# A minibinder against a bacterial NUDIX domain-containing protein

The starting design is a 67-residue minibinder that sets its strands and loops against a bacterial NUDIX domain-containing protein. Every structure and binding outcome described here comes from computational prediction, not measurement.

Target sequence: MRHLTTRYHIDTPEDFITANQQTMLTRLATRAIVVRENQILMLYTQRYHDYSLPGGGVDAGEDIEQGLIRELQEETGAQDIRNINAFGLYEEYRPWLRDGHTSVNMLSYCFTCDIDNQLAETQFEAHEINNGMMPVWIDIDEAIEHNLETIANSSKKGLSIERETFLLKLIKQELLSQY

Starting binder sequence: VEPAKVIEFSDGSRRLLVAVYEQLDDGLHFVVYIYVLDEDGNITDNYSAYIYSADDNFDDDYRVITN

Here is the predicted structure of the unmutated complex.
Amino acid sequence: MRHLTTRYHIDTPEDFITANQQTMLTRLATRAIVVRENQILMLYTQRYHDYSLPGGGVDAGEDIEQGLIRELQEETGAQDIRNINAFGLYEEYRPWLRDGHTSVNMLSYCFTCDIDNQLAETQFEAHEINNGMMPVWIDIDEAIEHNLETIANSSKKGLSIERETFLLKLIKQELLSQY
Amino acid sequence: VEPAKVIEFSDGSRRLLVAVYEQLDDGLHFVVYIYVLDEDGNITDNYSAYIYSADDNFDDDYRVITN
Repeated sequence: MRHLTTRYHIDTPEDFITANQQTMLTRLATRAIVVRENQILMLYTQRYHDYSLPGGGVDAGEDIEQGLIRELQEETGAQDIRNINAFGLYEEYRPWLRDGHTSVNMLSYCFTCDIDNQLAETQFEAHEINNGMMPVWIDIDEAIEHNLETIANSSKKGLSIERETFLLKLIKQELLSQY
Repeated sequence: VEPAKVIEFSDGSRRLLVAVYEQLDDGLHFVVYIYVLDEDGNITDNYSAYIYSADDNFDDDYRVITN
């Protein structure tokens, strides 16, 4: 899968990561890209005022495609997930202090896929419910604009909003440029 | 489990990383504070906080930066 970018969060610059690789945790994640015309299936999180792609960490013993299908079903109620194609890898580093680690390298494997027209019930975890997370179809320009406003103006932005906004801009350019 | 660790950057500057469970308005969170240390090893007002879910879930994260 092509490498899209590498982001070092401000507290884990490249020289810090190089010097501390022995205490770095590597975490695999998946992100689902489901587009219809100029709309994209996103999760809106009221607490962080952002739109994010459905997805999350890959569980132990789970392959990346199984993780993608599970997260998409759980977070959106998506059915009949098919035509899974690689889009790209987003790599990032950020602080993490647990079990002897000092940082985490998050590898986000992003895929395009198709789903059935109807969504089933979601299976959100307690913290997702508490954050006001819900699946929505949204115009990709509106999602980008909203996230940019949150980056500029919110004191409670999520760690992932810059990743999500980067991906949305690239998705628009490559998949939705005619709109 | 190590609740605190001093980290040195390649330029010799240092950070103190402190991990705590903290009760916030919306529940218990796992928080990693990163304090900038001065040349004498004293904690300065310059820090950042990485706020995670209490159960090691990376899906619920945000950063609060002060000073």

The binder's first strand lays I7 and F9 against target F16. Its A19, F30, V32, I34 and Y52 cover the target stretch from P95 to R98, while its S48, Y50 and R63 offer polar partners to target D11. In a binder loop, F58 rests against target R27, W96 and M106, among others.

Each design below is made from, and compared with, the best so far, called the reference. Changes always refer to binder positions.

## P to E at position 3

P3, in the first strand, only grazes target L97. The way I see it, glutamate here is a predicted gain for binding.

E3 settles against target L97 and hydrogen bonds to the backbone of D99 and G100. A carboxylate can accept hydrogen bonds that proline's ring cannot, which probably helps secure this target loop. This design becomes the reference.

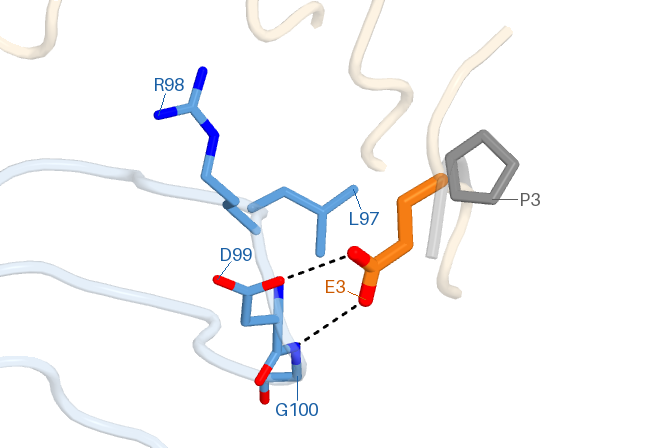
P to E at position 3, with the old side chain gray, the new one orange and target L97 to G100 blue. These views use one predicted model apiece and draw its polar contacts as dashes; the description keeps to bonds found in a majority of the models.

## E to P at position 3, F to Y at 30, I to F at 34, Y to F at 62

E3 holds the target loop. In the third strand, F30 meets target W96 and R98, and I34 meets D11 and P95. Loop residue Y62 skims target Y48 and K157 to L159. Were the binder to take on these changes, the predicted result would be a large loss of binding.

Y30 adds a hydrogen bond to target L97's backbone, and F34 keeps the same partners, but P3 has no steady contact. Giving up the glutamate plausibly contributes, though the other changes may too.

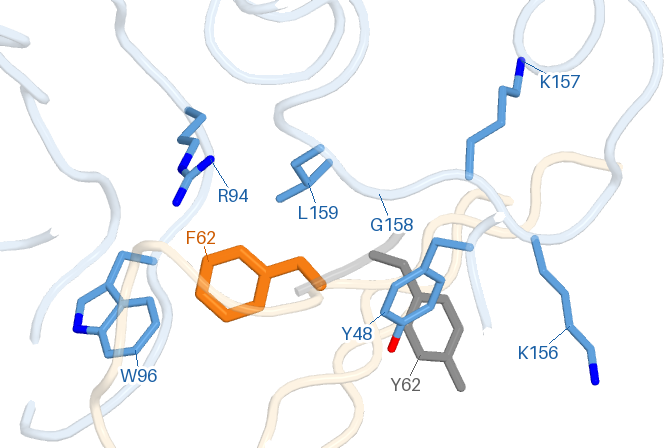
Y to F at position 62, with target Y48 and K156 to L159.

## L to Y at position 17, Y to V at 52, D to T at 55, D to W at 61

Y52, in the fourth strand, hydrogen bonds to target P95's backbone and leans on W96. L17 brushes target L97, D55 sits near the similarly charged target E125, and D61 grazes target Y48. Swap in these changes and the binder ends up much weaker in prediction.

Y17 reaches target F16 and L97, T55 meets H127, and W61 meets W96 and L159. Valine, however, reproduces neither of Y52's interactions, and E3 loses part of its hold. Those losses may outweigh the additions.

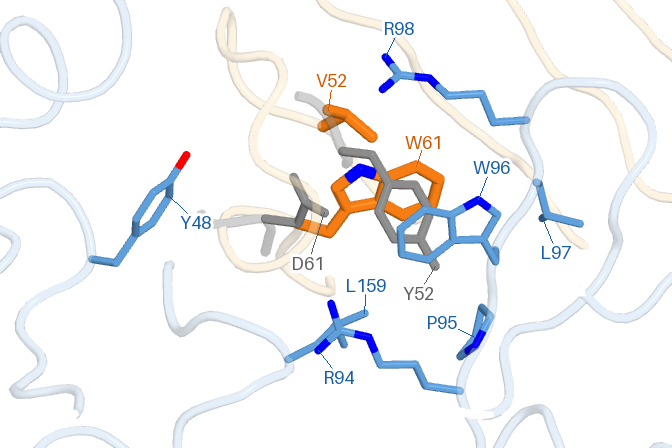
D to W at position 61 and Y to V at 52, with target P95, W96 and L159.

## L to P at position 17, Y to E at 21, D to P at 61, Y to E at 62

Y21, in the second strand, hydrogen bonds to target R98, while L17, D61 and Y62 touch the target only lightly. As I read the prediction, this set is a large loss for binding.

The binder cannot be placed reliably, so contacts offer no explanation. Proline lacks a backbone amide hydrogen and might disrupt the strand at position 17.

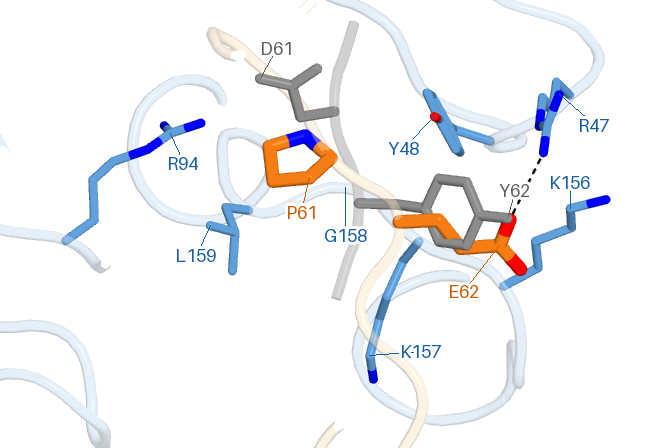
Y to E at position 62 and D to P at 61, with target Y48, R94 and L159.

## L to M at position 17, F to Y at 30, Y to N at 50, Y to L at 62

Y50, in the fourth strand, hydrogen bonds to target D11 and lies against P95 and L159. F30 meets target W96 and R98; L17 and Y62 make glancing contacts. With these changes, the expected result would be much poorer binding.

The binder shifts. M17 and Y30 engage target L97, and L62 engages R94 and L159, but N50 hardly reaches P95. Positions 48 and 50 both lose their bonds to target D11. Removing the tyrosine at 50 is a likely cause, though it is not isolated.

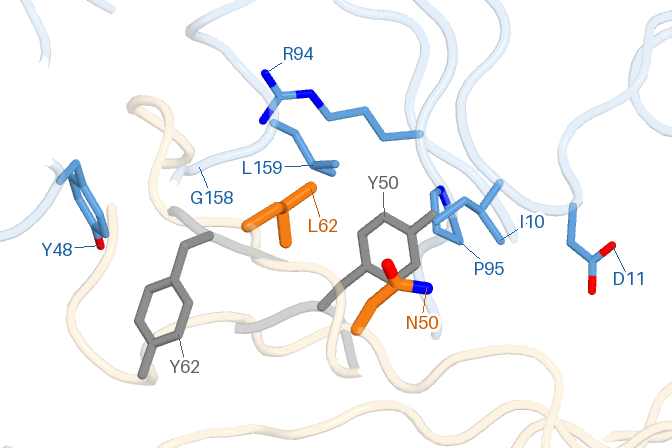
Y to L at position 62 and Y to N at 50, with target D11, R94, P95 and L159.

## S to Q at position 48

S48, in the fourth strand, hydrogen bonds to target D11. Swap in glutamine and the binder ends up with weaker predicted binding.

Q48 keeps that bond, and some contacts appear elsewhere, but E3 loses its bonds to the target backbone and I34 leaves target P95. Fitting a longer side chain to the same partner may nudge the strands out of place.

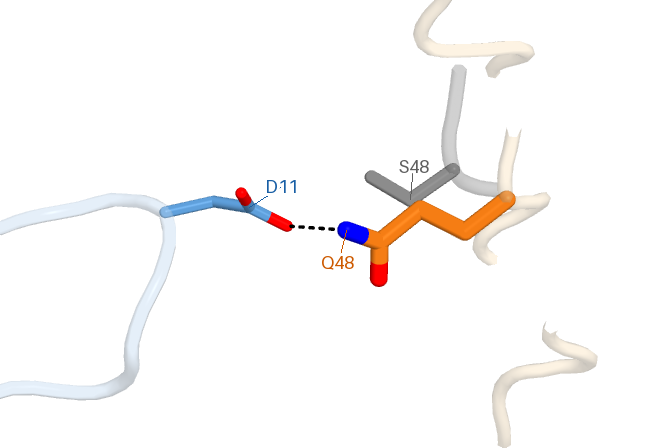
S to Q at position 48, with target D11.

## F to Y at position 9

F9, in the first strand, rests against target P13 and F16. To my eye, tyrosine here is a gain for modelled binding.

The ring stays against target F16, and Y9 now hydrogen bonds to D11's backbone. Binder Y50 also bonds to that backbone, and binder R15 forms a salt bridge with D11. The added hydroxyl seems to organize a polar network while preserving aromatic packing. This design becomes the reference.

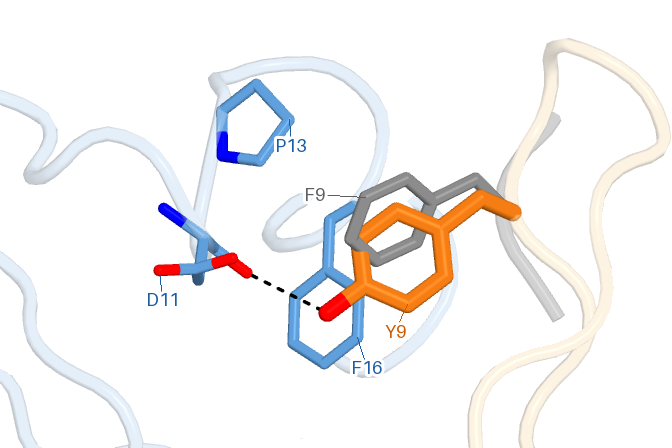
F to Y at position 9, with target D11, P13 and F16.

## D to Q at position 60

Loop residue D60 only brushes target Y48 and N131. Were the binder to take on glutamine, the result would be essentially no change in predicted binding.

Q60 lies against target H127, but a new contact need not bring a net benefit. The reference keeps D60.

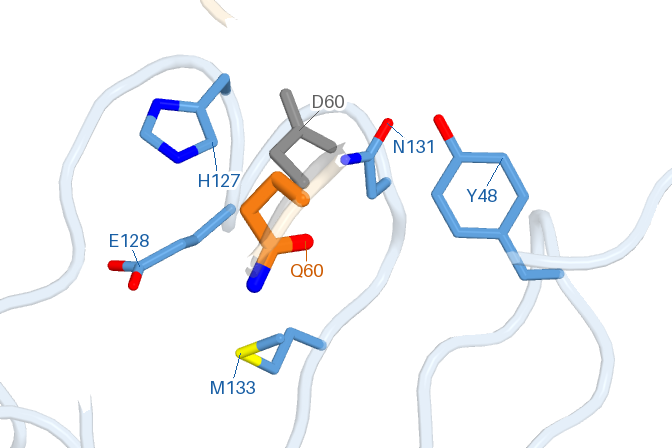
D to Q at position 60, with target Y48, H127 and N131.

## K to Y at position 5, R to E at 15, D to A at 55, R to F at 63

K5 touches target T102, R15 pairs with target D11, D55 hydrogen bonds to target H127, and R63 skims target K157 and L159. Make these swaps and the binder is predicted to end up far weaker.

No dependable bound arrangement emerges. E15 would put negative charge beside target D11, a plausible penalty that cannot be separated from the other changes.

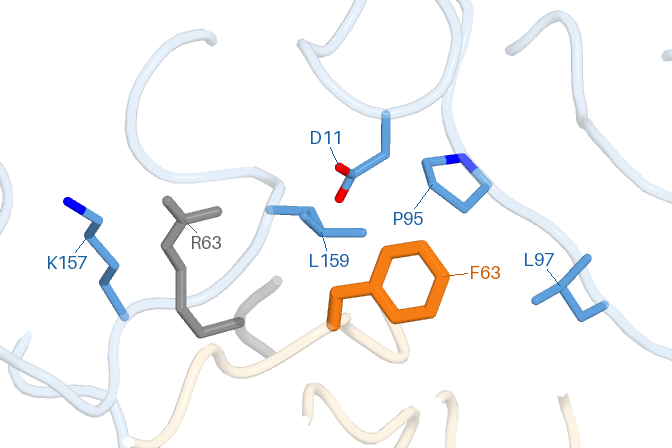
R to F at position 63, with target D11, K157 and L159.

## E to H at position 3, V to L at 32, Y to F at 52, N to Y at 57

E3 and Y52 both hydrogen bond to the target backbone. V32 touches target L97, and N57 grazes target E125 and H127. The way I see it, this combination is a predicted loss for binding.

L32 spreads across target P95 to L97, and Y57 engages W96 and R98. H3 and F52 retain packing but lose their hydrogen bonds, and binder D56 loses its salt bridge to target R98. The extra packing apparently does not compensate.

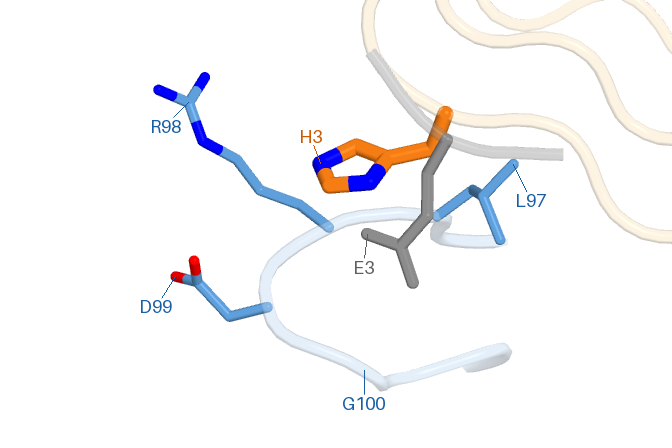
E to H at position 3, with target L97 to G100.

## K to M at position 5, F to L at 30, I to E at 51, D to N at 55

K5 meets target T102, F30 meets W96 and R98, and D55 bonds to H127; binder I51 has no steady partner. Were the binder to adopt this set, computed binding would fall sharply.

M5 adds contact with target L97, E51 pairs with R47, and N55 rests on H127. Meanwhile, L30 scarcely reaches the target and E3 leaves target L97. Losing the ring at 30 and disturbing the first strand could both matter.

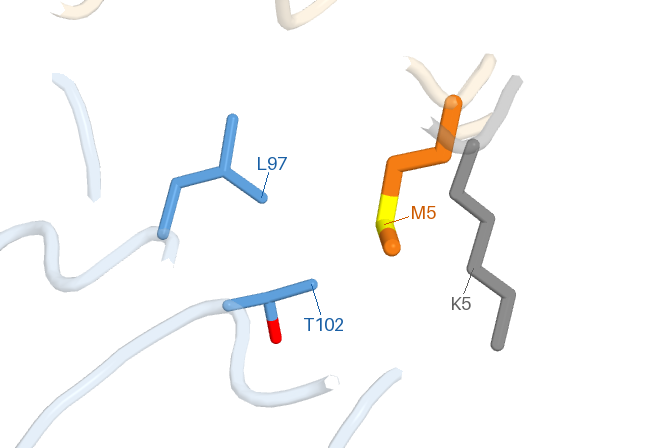
K to M at position 5, with target L97 and T102.

## K to Y at position 5

K5 lies against target T102, on the same strand as E3. Swap in tyrosine alone and the binder ends up much weaker in the model.

Y5 moves onto target L97. E3 loses that contact and its bond to target G100, and F30 leaves target W96. Methionine also reached L97 as E3 withdrew, suggesting that hydrophobic side chains here compete for E3's space.

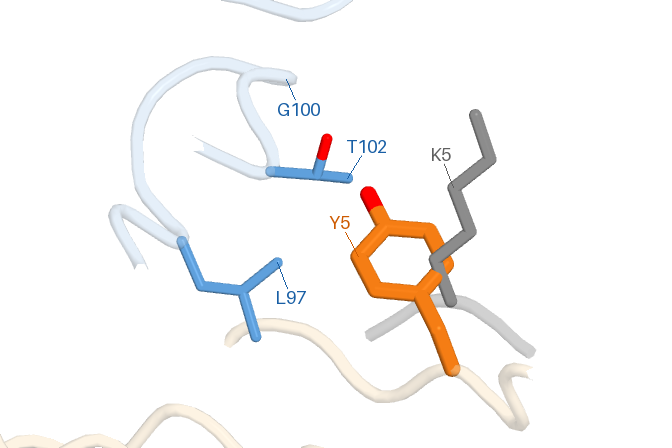
K to Y at position 5, with target L97, G100 and T102.

## L to W at position 17, Y to F at 21, D to G at 56, Y to A at 62

L17, in the second strand, touches target L97. Y21 hydrogen bonds to target R98, D56 forms a salt bridge with it, and Y62 skims the target around L159. On my reading, these changes are a predicted gain for binding.

W17 spans target F16, P95, L97 and T102, and A62 bonds backbone to backbone with target L159. F21 and G56 give up the polar contacts with target R98, although binder A54 gains one through its backbone. E3 loses its bonds to target D99 and G100.

The broad indole ring may compensate by joining neighboring hydrophobic patches, but its effect is not isolated. All four changes enter the reference.

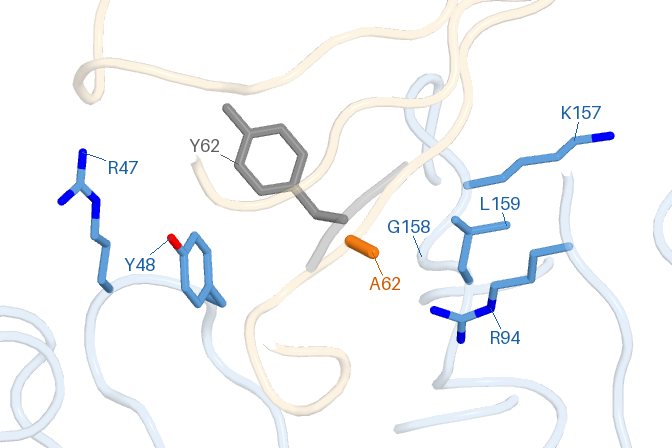
Y to A at position 62, with target Y48 and K157 to L159.

## I to E at position 7, S to V at 48, N to D at 57, R to Y at 63

I7 rests on target F16, and S48 bonds to target D11. N57 has no steady partner, and R63 brushes target K156 to L159. Were the binder to take these on, the expected result would be a large loss of binding.

Y63 engages target R47, Y48 and K156, while D57 stays unengaged. E7 puts charge against target F16's nonpolar ring, and V48 has no hydroxyl for target D11. Either mismatch could contribute.

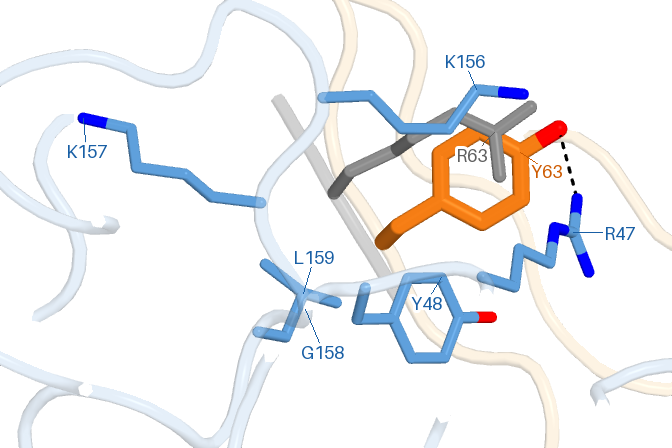
R to Y at position 63, with target R47, Y48 and K156.

## R to W at position 15, D to P at 26, D to K at 60, V to E at 64

R15 pairs with target D11, D26 touches target R47, and D60 bonds to target H127. V64, in the fifth strand, bonds backbone to backbone with target K157 and touches L159. Swap in this set and predicted binding ends up far weaker.

The binder's placement is too uncertain to interpret contacts. Removing R15's charge and bringing glutamate toward target L159 are possible causes.

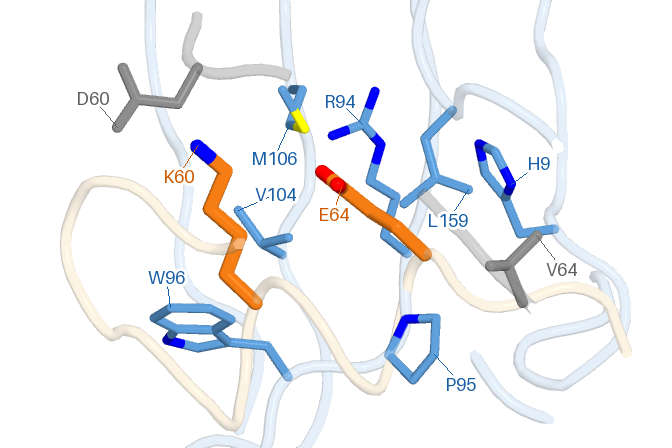
V to E at position 64 and D to K at 60, laid onto the reference's pose, with target R94, W96 and L159.

## A to Y at position 62

A62 touches target L159 and shares a backbone hydrogen bond with it. The way I see it, restoring tyrosine is a non-event for predicted binding.

Y62 trades that bond for packing against target R94, L159 and S160. This suggests that the earlier gain owes more to the changes at 17, 21 or 56 than to alanine. The reference keeps A62.

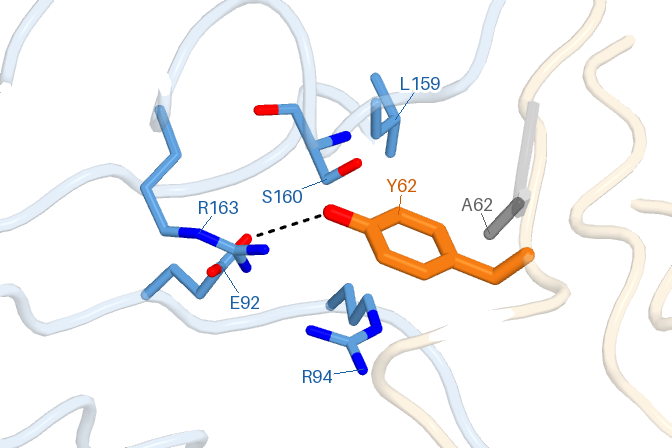
A to Y at position 62, with target R94, L159 and S160.

## The final design and what the target wants

The best design carries E3, Y9, W17, F21, G56 and A62, and its predicted binding is far better than the start's, with a confidently modelled interface.

Final binder sequence: VEEAKVIEYSDGSRRLWVAVFEQLDDGLHFVVYIYVLDEDGNITDNYSAYIYSADGNFDDDARVITN

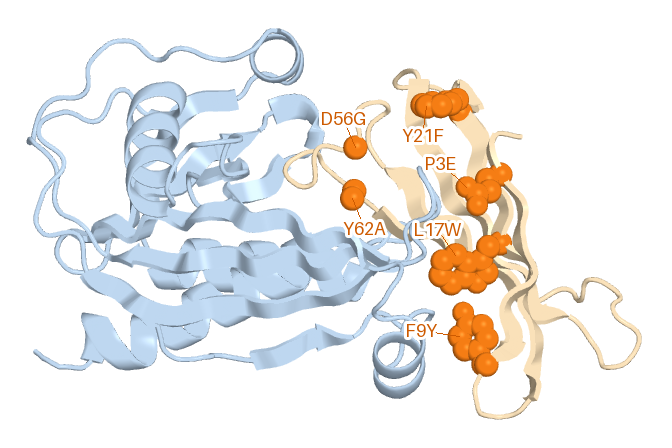
The final complex, with the target pale blue, the binder pale orange and side chains that differ from the start as orange spheres.

The predictions favor surrounding target D11 with hydrogen bond donors and positive charge: tyrosines at binder positions 9 and 50, a short serine at 48 and arginine at 15. They also favor hydrophobic cover over target F16 and P95 to L97, supplied by binder I7, W17, F30, V32, I34 and Y52, with Y52 also bonding to the target backbone. Binder F58 packs near target M106, while A62 and V64 pair with the backbone of target L159 and K157.

Single changes give the clearest evidence, favoring glutamate over proline at 3, lysine over tyrosine at 5, tyrosine over phenylalanine at 9, and serine over glutamine at 48. Position 60 tolerates glutamine, and 62 tolerates tyrosine.

Less certainly, because the changes come in groups, the predictions argue against removing the rings at 30, 50 and 52, putting proline within a strand, or facing acidic residues toward target D11 or F16. They generally disfavor added bulk that gains contacts at the expense of these central interactions.